# Reshaping a nanobody against a BrnT family toxin

The target is a bacterial BrnT family toxin: MTVKKLIWDGWNIEHIARHNVTKDEVEELCTYQPIVEKGYGGRIRLIGPTNSGRMLGIVLAPKSDKIYYVVTARPASRKERKAYEQKNTKI

The starting nanobody, numbered sequentially along its chain, is: DVQLVESGGGLVQPGGSLRLSCAYSGSIYNIYKMDWYRQAPGKERELVAGISRSIYPGADSTNYADSVKGRFTISRDSAKNTVYLQMNSLKPEDTAVYYCNARVVRGGDTYQYWGQGTQVTVSS

Predicted structure:
Amino acid sequence: MTVKKLIWDGWNIEHIARHNVTKDEVEELCTYQPIVEKGYGGRIRLIGPTNSGRMLGIVLAPKSDKIYYVVTARPASRKERKAYEQKNTKI
Amino acid sequence: DVQLVESGGGLVQPGGSLRLSCAYSGSIYNIYKMDWYRQAPGKERELVAGISRSIYPGADSTNYADSVKGRFTISRDSAKNTVYLQMNSLKPEDTAVYYCNARVVRGGDTYQYWGQGTQVTVSS
């Protein structure tokens, strides 16, 4: 999966700020190769670390080819971290 | 537990190069991120470069502090359980103790492990 651009507005920036997540952290994660899970309605779930090593869970809605709206982002849940763990590839 | 051993530090002239190694052992199959940090005397420890685990062929995810972009390269050799930091065009301000850090997810929890560090000194 490749993310070319994330769409931001005042609503989604404020929404993720309530989970103590910044726009920059989401941008960092989406430039990495996080674990991708498909969700309802074509939404995509990303799980992976930021530059500081903070593990996030992110939900994206596709808008056009490789362009996504950030629906939400928060610290990864234990279930999400276990799912990431299950995709075990040694560094 | 993960054990980390840094090596490759030393004294080098400005403009020179060094390659640091971080050998990791123990419970290594759940390491999801490895980083190099550095700490100069009287300063806070800062992130220098990082590499994240990829589950997809052909790509590691890497990041760098602005101060080292274009001069330092992080890489890995999974067969040798080693992460490297290639440091080129070294400057006196790169003088610091360099620490290897590993982040592990195990049983849904995250853990952090540090090496003891290796000294890099850039001086005339």

Every structure and every effect on binding described here is computed rather than measured.

## Contacts around target P49 to G53, R78 and K90

In step 1, K33->I in CDR1 likely makes the nanobody a far looser binder than the starting design, which remains the running best. Binder K33 lies against target P49, N51 and G53 and hydrogen-bonds to the target N51 backbone. With isoleucine, no reliable pose emerges, perhaps because this short, branched side chain has neither lysine's reach nor its polar tip.

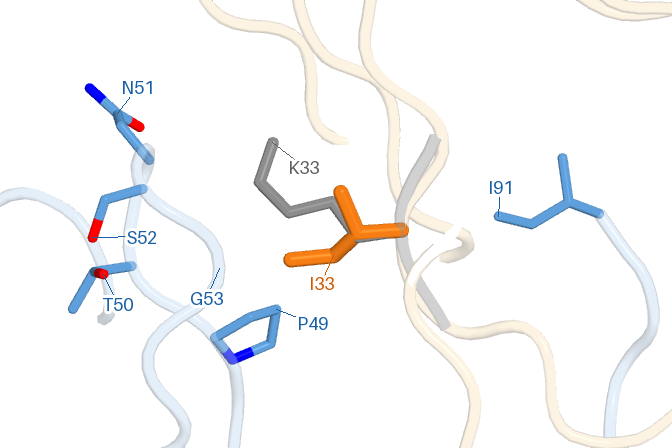
K33->I near target P49, N51 and G53, with the old side chain gray, the new one orange and target residues blue. Each close-up shows one of several predicted models, with close polar atoms joined by dashes; the text follows the consensus of the predictions, so the two can differ.

Step 2 sets Y56->L with D109->T against the running best, and predicted binding is far inferior. Binder Y56 only grazes target Q33, P34 and V36, while binder D109 forms a salt bridge with target R78. The variant cannot be placed with confidence. Losing the charge pair could matter, but so could losing the ring.

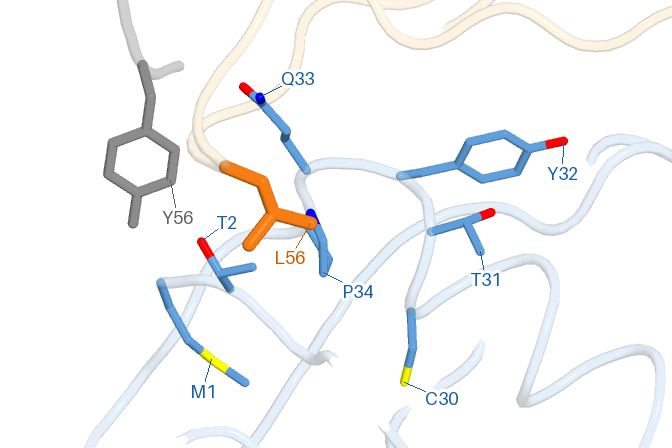
Y56->L beside target C30, T31, Y32, Q33 and P34.

In step 3, I28->L moves predicted binding essentially nowhere and is not kept. Binder I28 rests against target K90. Leucine makes no lasting contact, and binder Y29 also leaves that lysine. New hydrogen bonds from binder S54 and T110 to the backbones of target C30 and G53, respectively, may offset these losses.

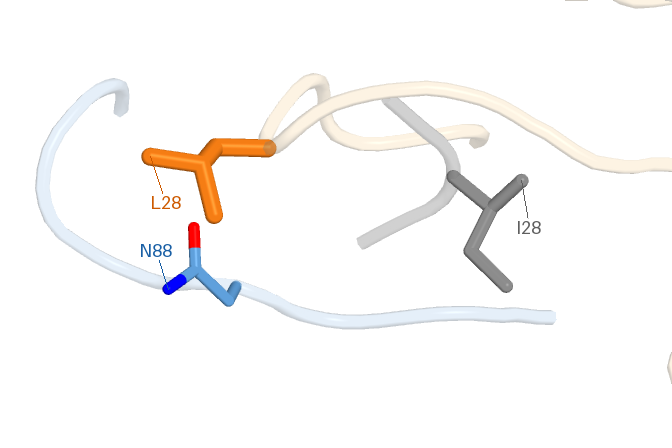
I28->L shown with target N88.

Bearing Y32->E in step 4, the nanobody is expected to bind much less strongly. Binder Y32 sits against target P49, M55 and Y84 and hydrogen-bonds to the target G53 backbone. Glutamate yields no dependable pose, plausibly because it offers a charge to a largely nonpolar patch suited to a ring.

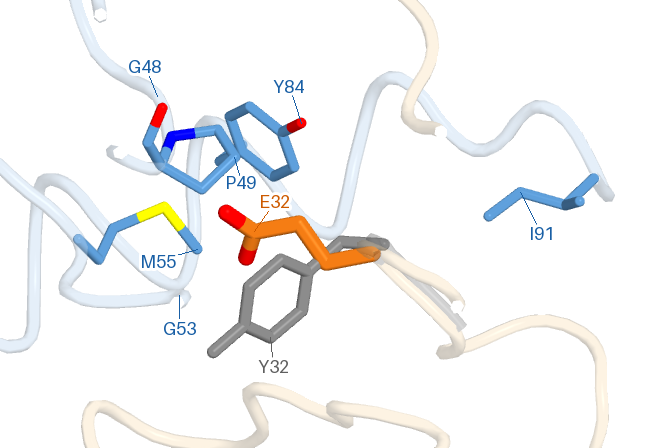
Binder Y32->E among target P49, G53, M55 and Y84.

Step 5, R103->M in CDR3, brings a large loss in predicted affinity. Binder R103 hydrogen-bonds to the target S52 backbone and touches target G53. Methionine is also long and flexible, but its side chain cannot donate that bond, which may explain why the pose becomes uncertain.

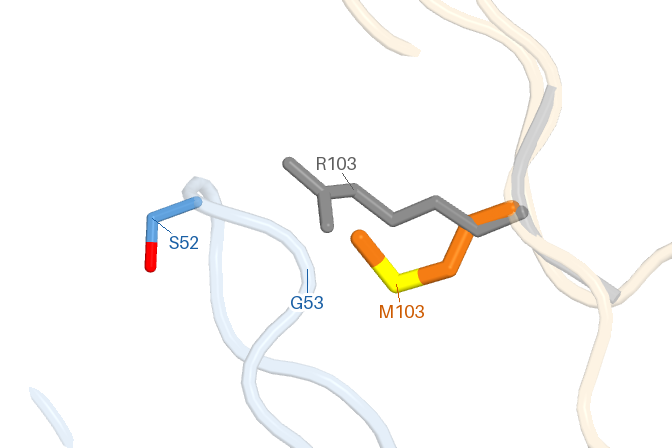
R103->M next to target S52 and G53.

## CDR2 and the target's N-terminal segment

In step 6, P57->G with Q112->N likely makes the nanobody a tighter binder, and the pair is carried forward as the running best. Binder P57 has no stable target contact, whereas G57 forms a backbone-to-backbone hydrogen bond with target V3. Glycine has the amide hydrogen and flexibility that proline lacks, which may let CDR2 settle here. Binder position 112 makes no stable contact before or after, although neither mutation is tested alone.

Elsewhere, binder Y56 gains contact with target L6 and binder V105 with target P49, while binder G108 loses its hydrogen bond to target R81. The modelled interface also shifts more widely, so several binder residues now have different partners.

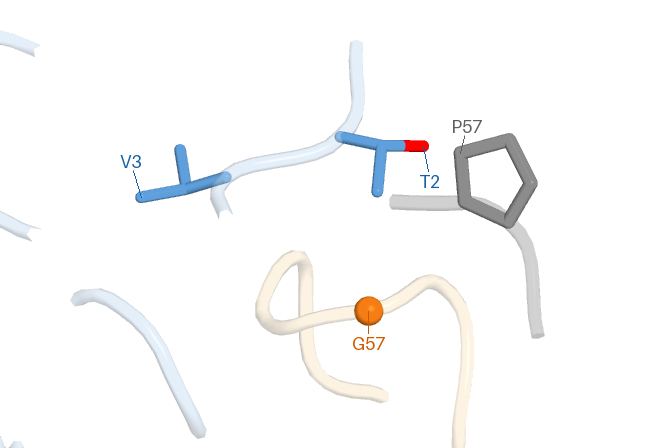
P57->G alongside target T2 and V3.

Step 7 compares Y56->F plus G58->I with the new running best, and computed binding is far inferior. Binder Y56 now nestles against target V3, L6, C30 and T31 and hydrogen-bonds to target E27, while binder G58 just brushes target T2. The variant has no trustworthy pose. Phenylalanine lacks the hydroxyl, and isoleucine adds bulk and restricts the backbone; either could be responsible.

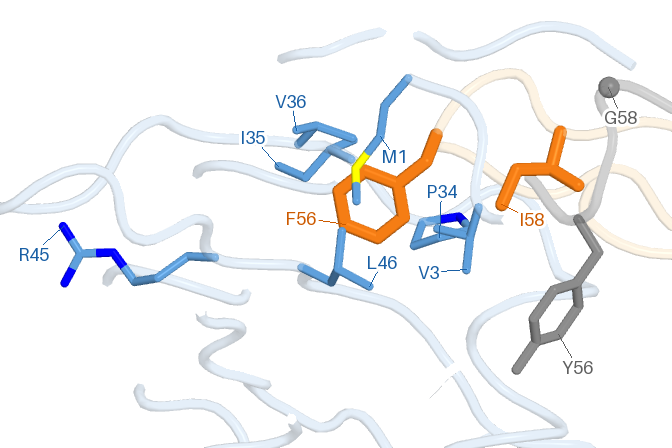
Y56->F and G58->I with target V3, P34, V36 and L46.

In step 8, K33->S with Y56->H pushes predicted binding sharply downward. Binder K33 now leans on target Y32, and binder Y56 covers the patch around target V3 and C30. No convincing complex is found. Both replacements are smaller, so packing may suffer at both sites.

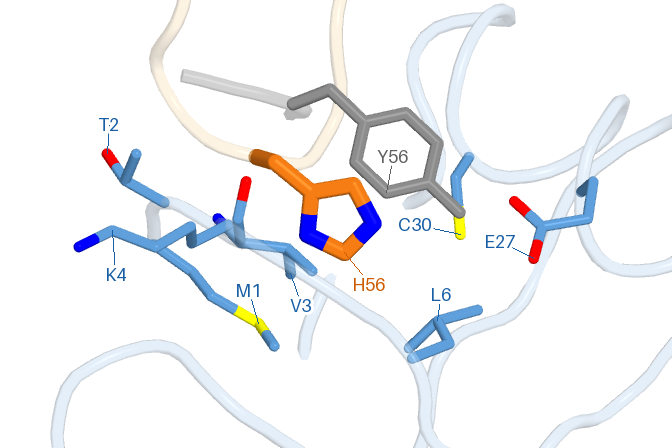
Y56->H near target V3, L6, E27 and C30.

## CDR1, CDR3 and the target's C-terminal end

Carrying Y29->G and Y32->K in step 9, the nanobody is predicted to bind far less strongly. Binder Y29 lies against target N88 and K90, and binder Y32 against the target's own Y32 and P49. The variant's placement is unreliable, possibly because CDR1 gives up two broad aromatic surfaces at once.

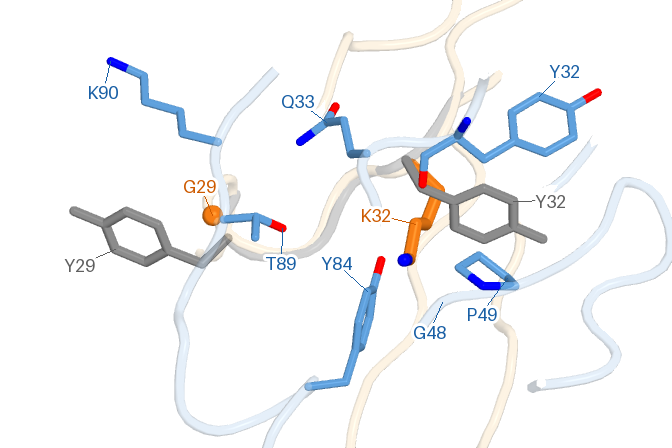
Binder Y29->G and Y32->K with target Y32, P49, Y84 and K90.

Step 10, I28->T, gives a loss in predicted affinity. Isoleucine packs against target K90, whereas the smaller, more polar threonine hardly reaches it. Binder Y24, Y29 and S54 lose their respective contacts with target I91, K90 and T31. A new contact between binder V105 and target E85 apparently does not compensate.

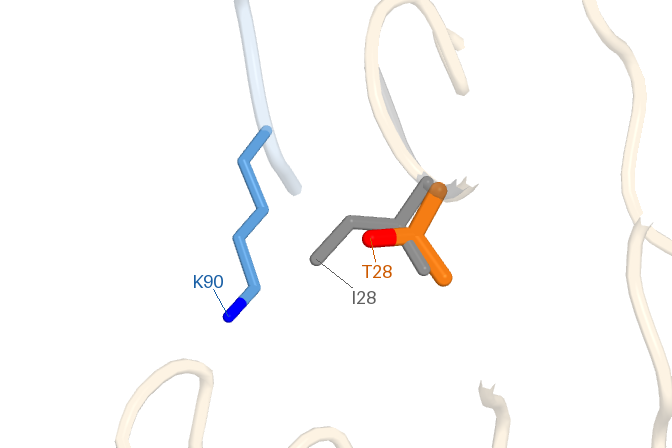
I28->T beside target K90.

In step 11, D109->E likely makes the nanobody a tighter binder, and it joins P57->G and Q112->N in the running best. The starting salt bridge to target R78 is already absent, and neither aspartate nor glutamate holds a steady contact with the target. The mutation keeps the charge and adds one methylene group, but the contacts do not explain the gain.

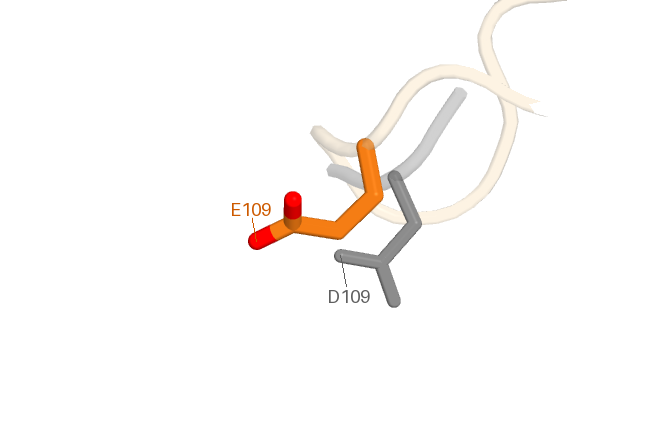
D109->E, with no target residue close enough to be drawn.

## CDR1 and CDR2 around target C30 to P34

Step 12 sets K33->R with Y56->L against the running best, and modelled binding is far inferior. Arginine preserves the contact with target Y32. Leucine still touches target V3 and C30, but gives up target T31 and the hydrogen bond to target E27. Binder N30 also loses its bond to the target E85 backbone, and binder I55 leaves target L46. These losses seem to outweigh a new hydrogen bond from binder R53 to target Q33.

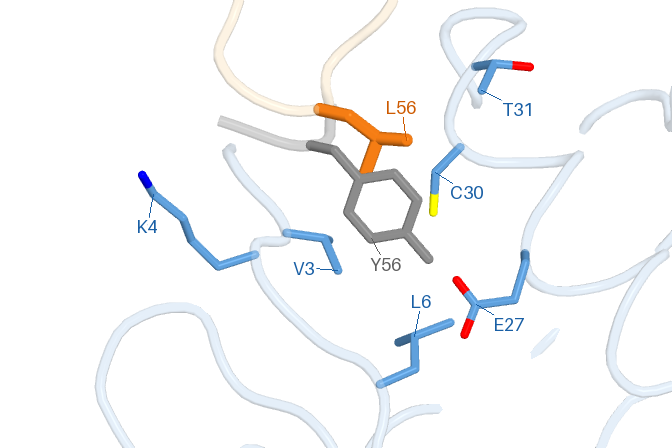
Y56->L among target V3, E27, C30 and T31.

In step 13, R53->W with I55->N drives expected binding steeply downward. Binder R53 pairs backbones with target Q33, lies against target Q33 and I91, and hydrogen-bonds to the target K90 backbone. Binder I55 pairs backbones with target V3 and C30 and packs among them and target P34 and L46. No reliable pose remains. Tryptophan may fit poorly where arginine can bend, and asparagine may be too polar for isoleucine's surroundings.

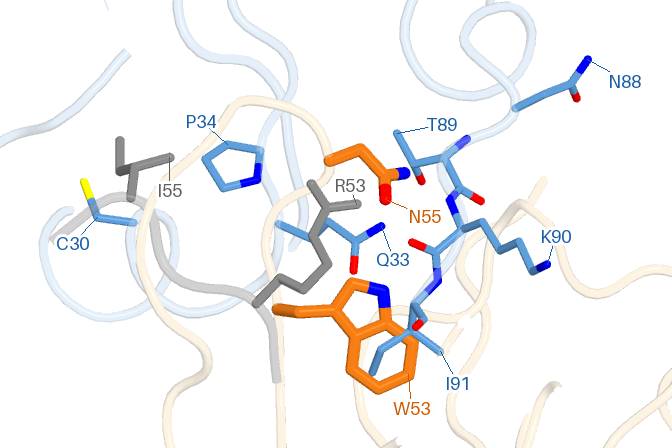
R53->W and I55->N with target C30, Q33, P34, K90 and I91.

Bearing Y32->R and I51->Y in step 14, the nanobody is predicted to bind much less strongly. Binder Y32 contacts target Y32 and P49, while binder I51 only skims target I91. The variant's pose is uncertain. Exchanging a ring for a charge could spoil the first site, and added bulk could crowd the second.

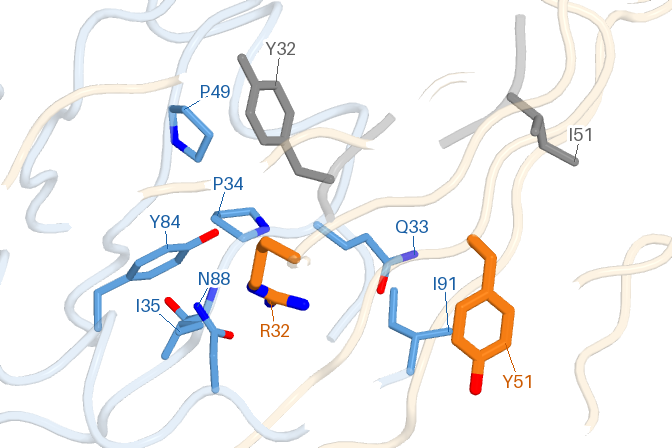
Binder Y32->R and I51->Y near target Q33, P49, Y84 and I91.

Step 15, Y56->L alone, brings a large loss in computed affinity. Tyrosine touches target V3, C30 and T31 and hydrogen-bonds to target E27. Leucine here keeps no lasting contact, and binder S54 slips off target T31. This mutation is thus harmful without K33->R, suggesting that hydrophobicity alone cannot replace tyrosine's ring and hydroxyl.

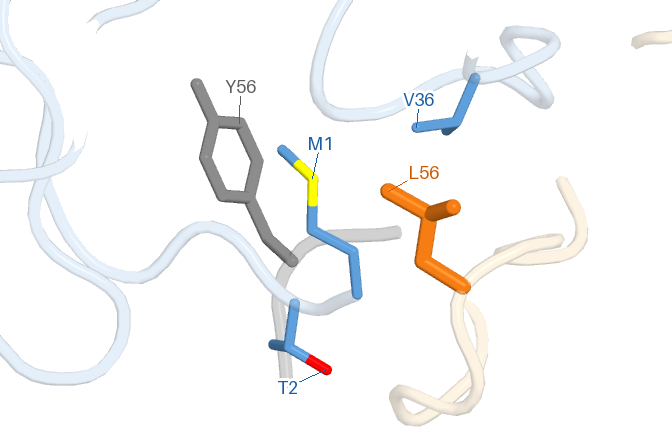
Y56->L shown with target M1, T2 and V36.

In step 16, N30->R with Y32->S likely makes the nanobody a far looser binder than the running best. Binder N30 fits against target Y84 and E85, hydrogen-bonding to the target E85 backbone and to both backbone and side chain of target T89. The variant cannot be positioned reliably. Arginine may be too long for this compact network, and serine too small to cover target Y32 and P49.

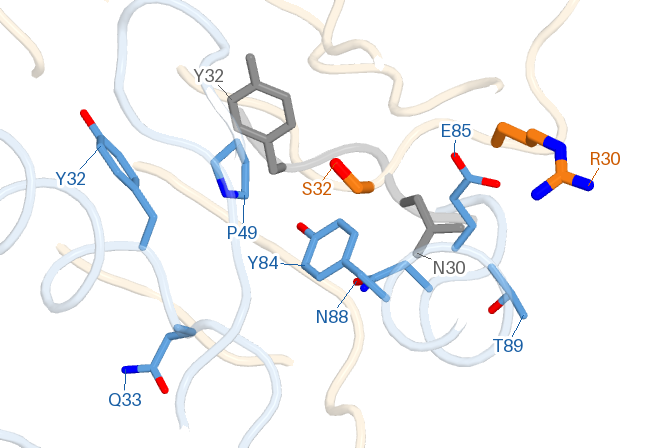
Binder N30->R and Y32->S with target Y32, P49, Y84, E85 and T89.

Step 17 compares Y56->H alone with the running best, and predicted binding is far inferior. Histidine retains neither the packing against target V3, C30 and T31 nor the bond to target E27. Although aromatic and able to hydrogen-bond, it is shorter than tyrosine. Taken with leucine, this suggests that the site needs both a broad surface and a far-reaching polar group.

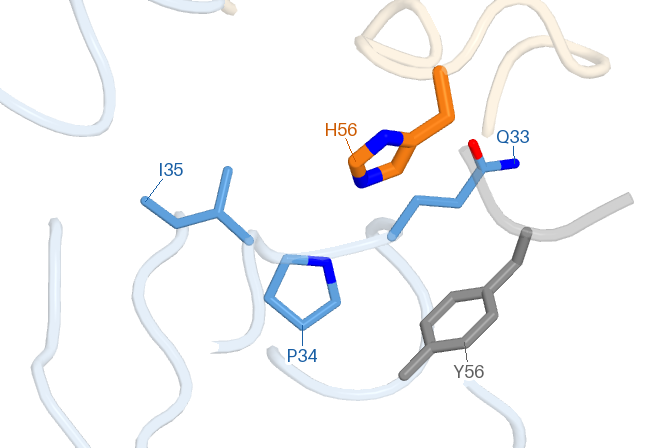
Y56->H shown with target Q33, P34 and I35.

In step 18, K33->R alone pushes predicted binding sharply downward. Lysine rests on target Y32, whereas arginine merely grazes target I91. Binder N30 loses its bond to the target E85 backbone, and binder I55 and Y56 part from target L46 and T31, respectively. Since the charge is unchanged, lysine's slender shape may be what suits this position.

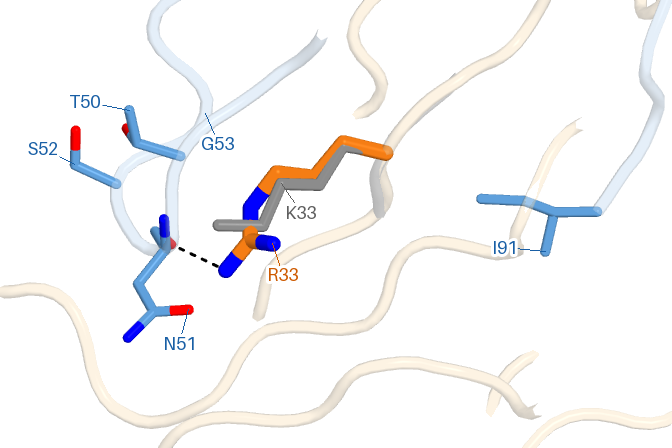
K33->R with target N51, S52, G53 and I91.

## The whole interface

The best design comes from step 11 and carries P57->G, D109->E and Q112->N. It is predicted to bind far better than the start, with moderate confidence in its modelled interface.

Its sequence is: DVQLVESGGGLVQPGGSLRLSCAYSGSIYNIYKMDWYRQAPGKERELVAGISRSIYGGADSTNYADSVKGRFTISRDSAKNTVYLQMNSLKPEDTAVYYCNARVVRGGETYNYWGQGTQVTVSS

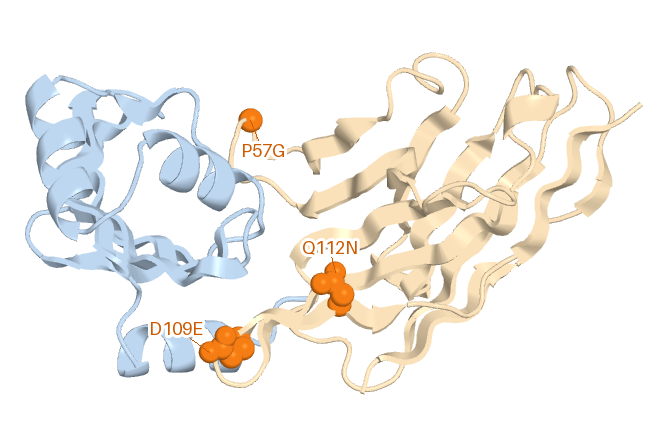
The final complex, with the target pale blue, the binder pale orange and the side chains that differ from the start as orange spheres.

Against this target, the predictions favor a CDR2 whose backbone, at binder R53, I55 and G57, hydrogen-bonds to the backbone of target V3, C30 and Q33. They favor a nonpolar side chain at binder position 55, facing target P34 and L46, and tyrosine at 56, reaching target E27. Glycine appears preferable to proline at 57, although positions 53, 55 and 57 are only changed alongside another mutation.

In CDR1, they favor tyrosine at 32 and lysine at 33, both against target Y32, and a nonpolar residue at 28, near target K90. A compact hydrogen-bonding asparagine at 30 appears to suit target E85 and T89, though it too is never changed alone. Binder framework residues Y24, R76, S78 and N81 help hold target K90 and I91. In CDR3, the predictions favor a hydrogen-bond donor such as arginine at 103, by target N51, and, for reasons the contacts leave open, glutamate at 109.

The binder changes they disfavor are threonine at 28, glutamate at 32, isoleucine or arginine at 33, leucine or histidine at 56, and methionine at 103. Even a mutation that preserves charge or aromatic character can carry a large predicted cost when it alters a contacting residue's shape or reach.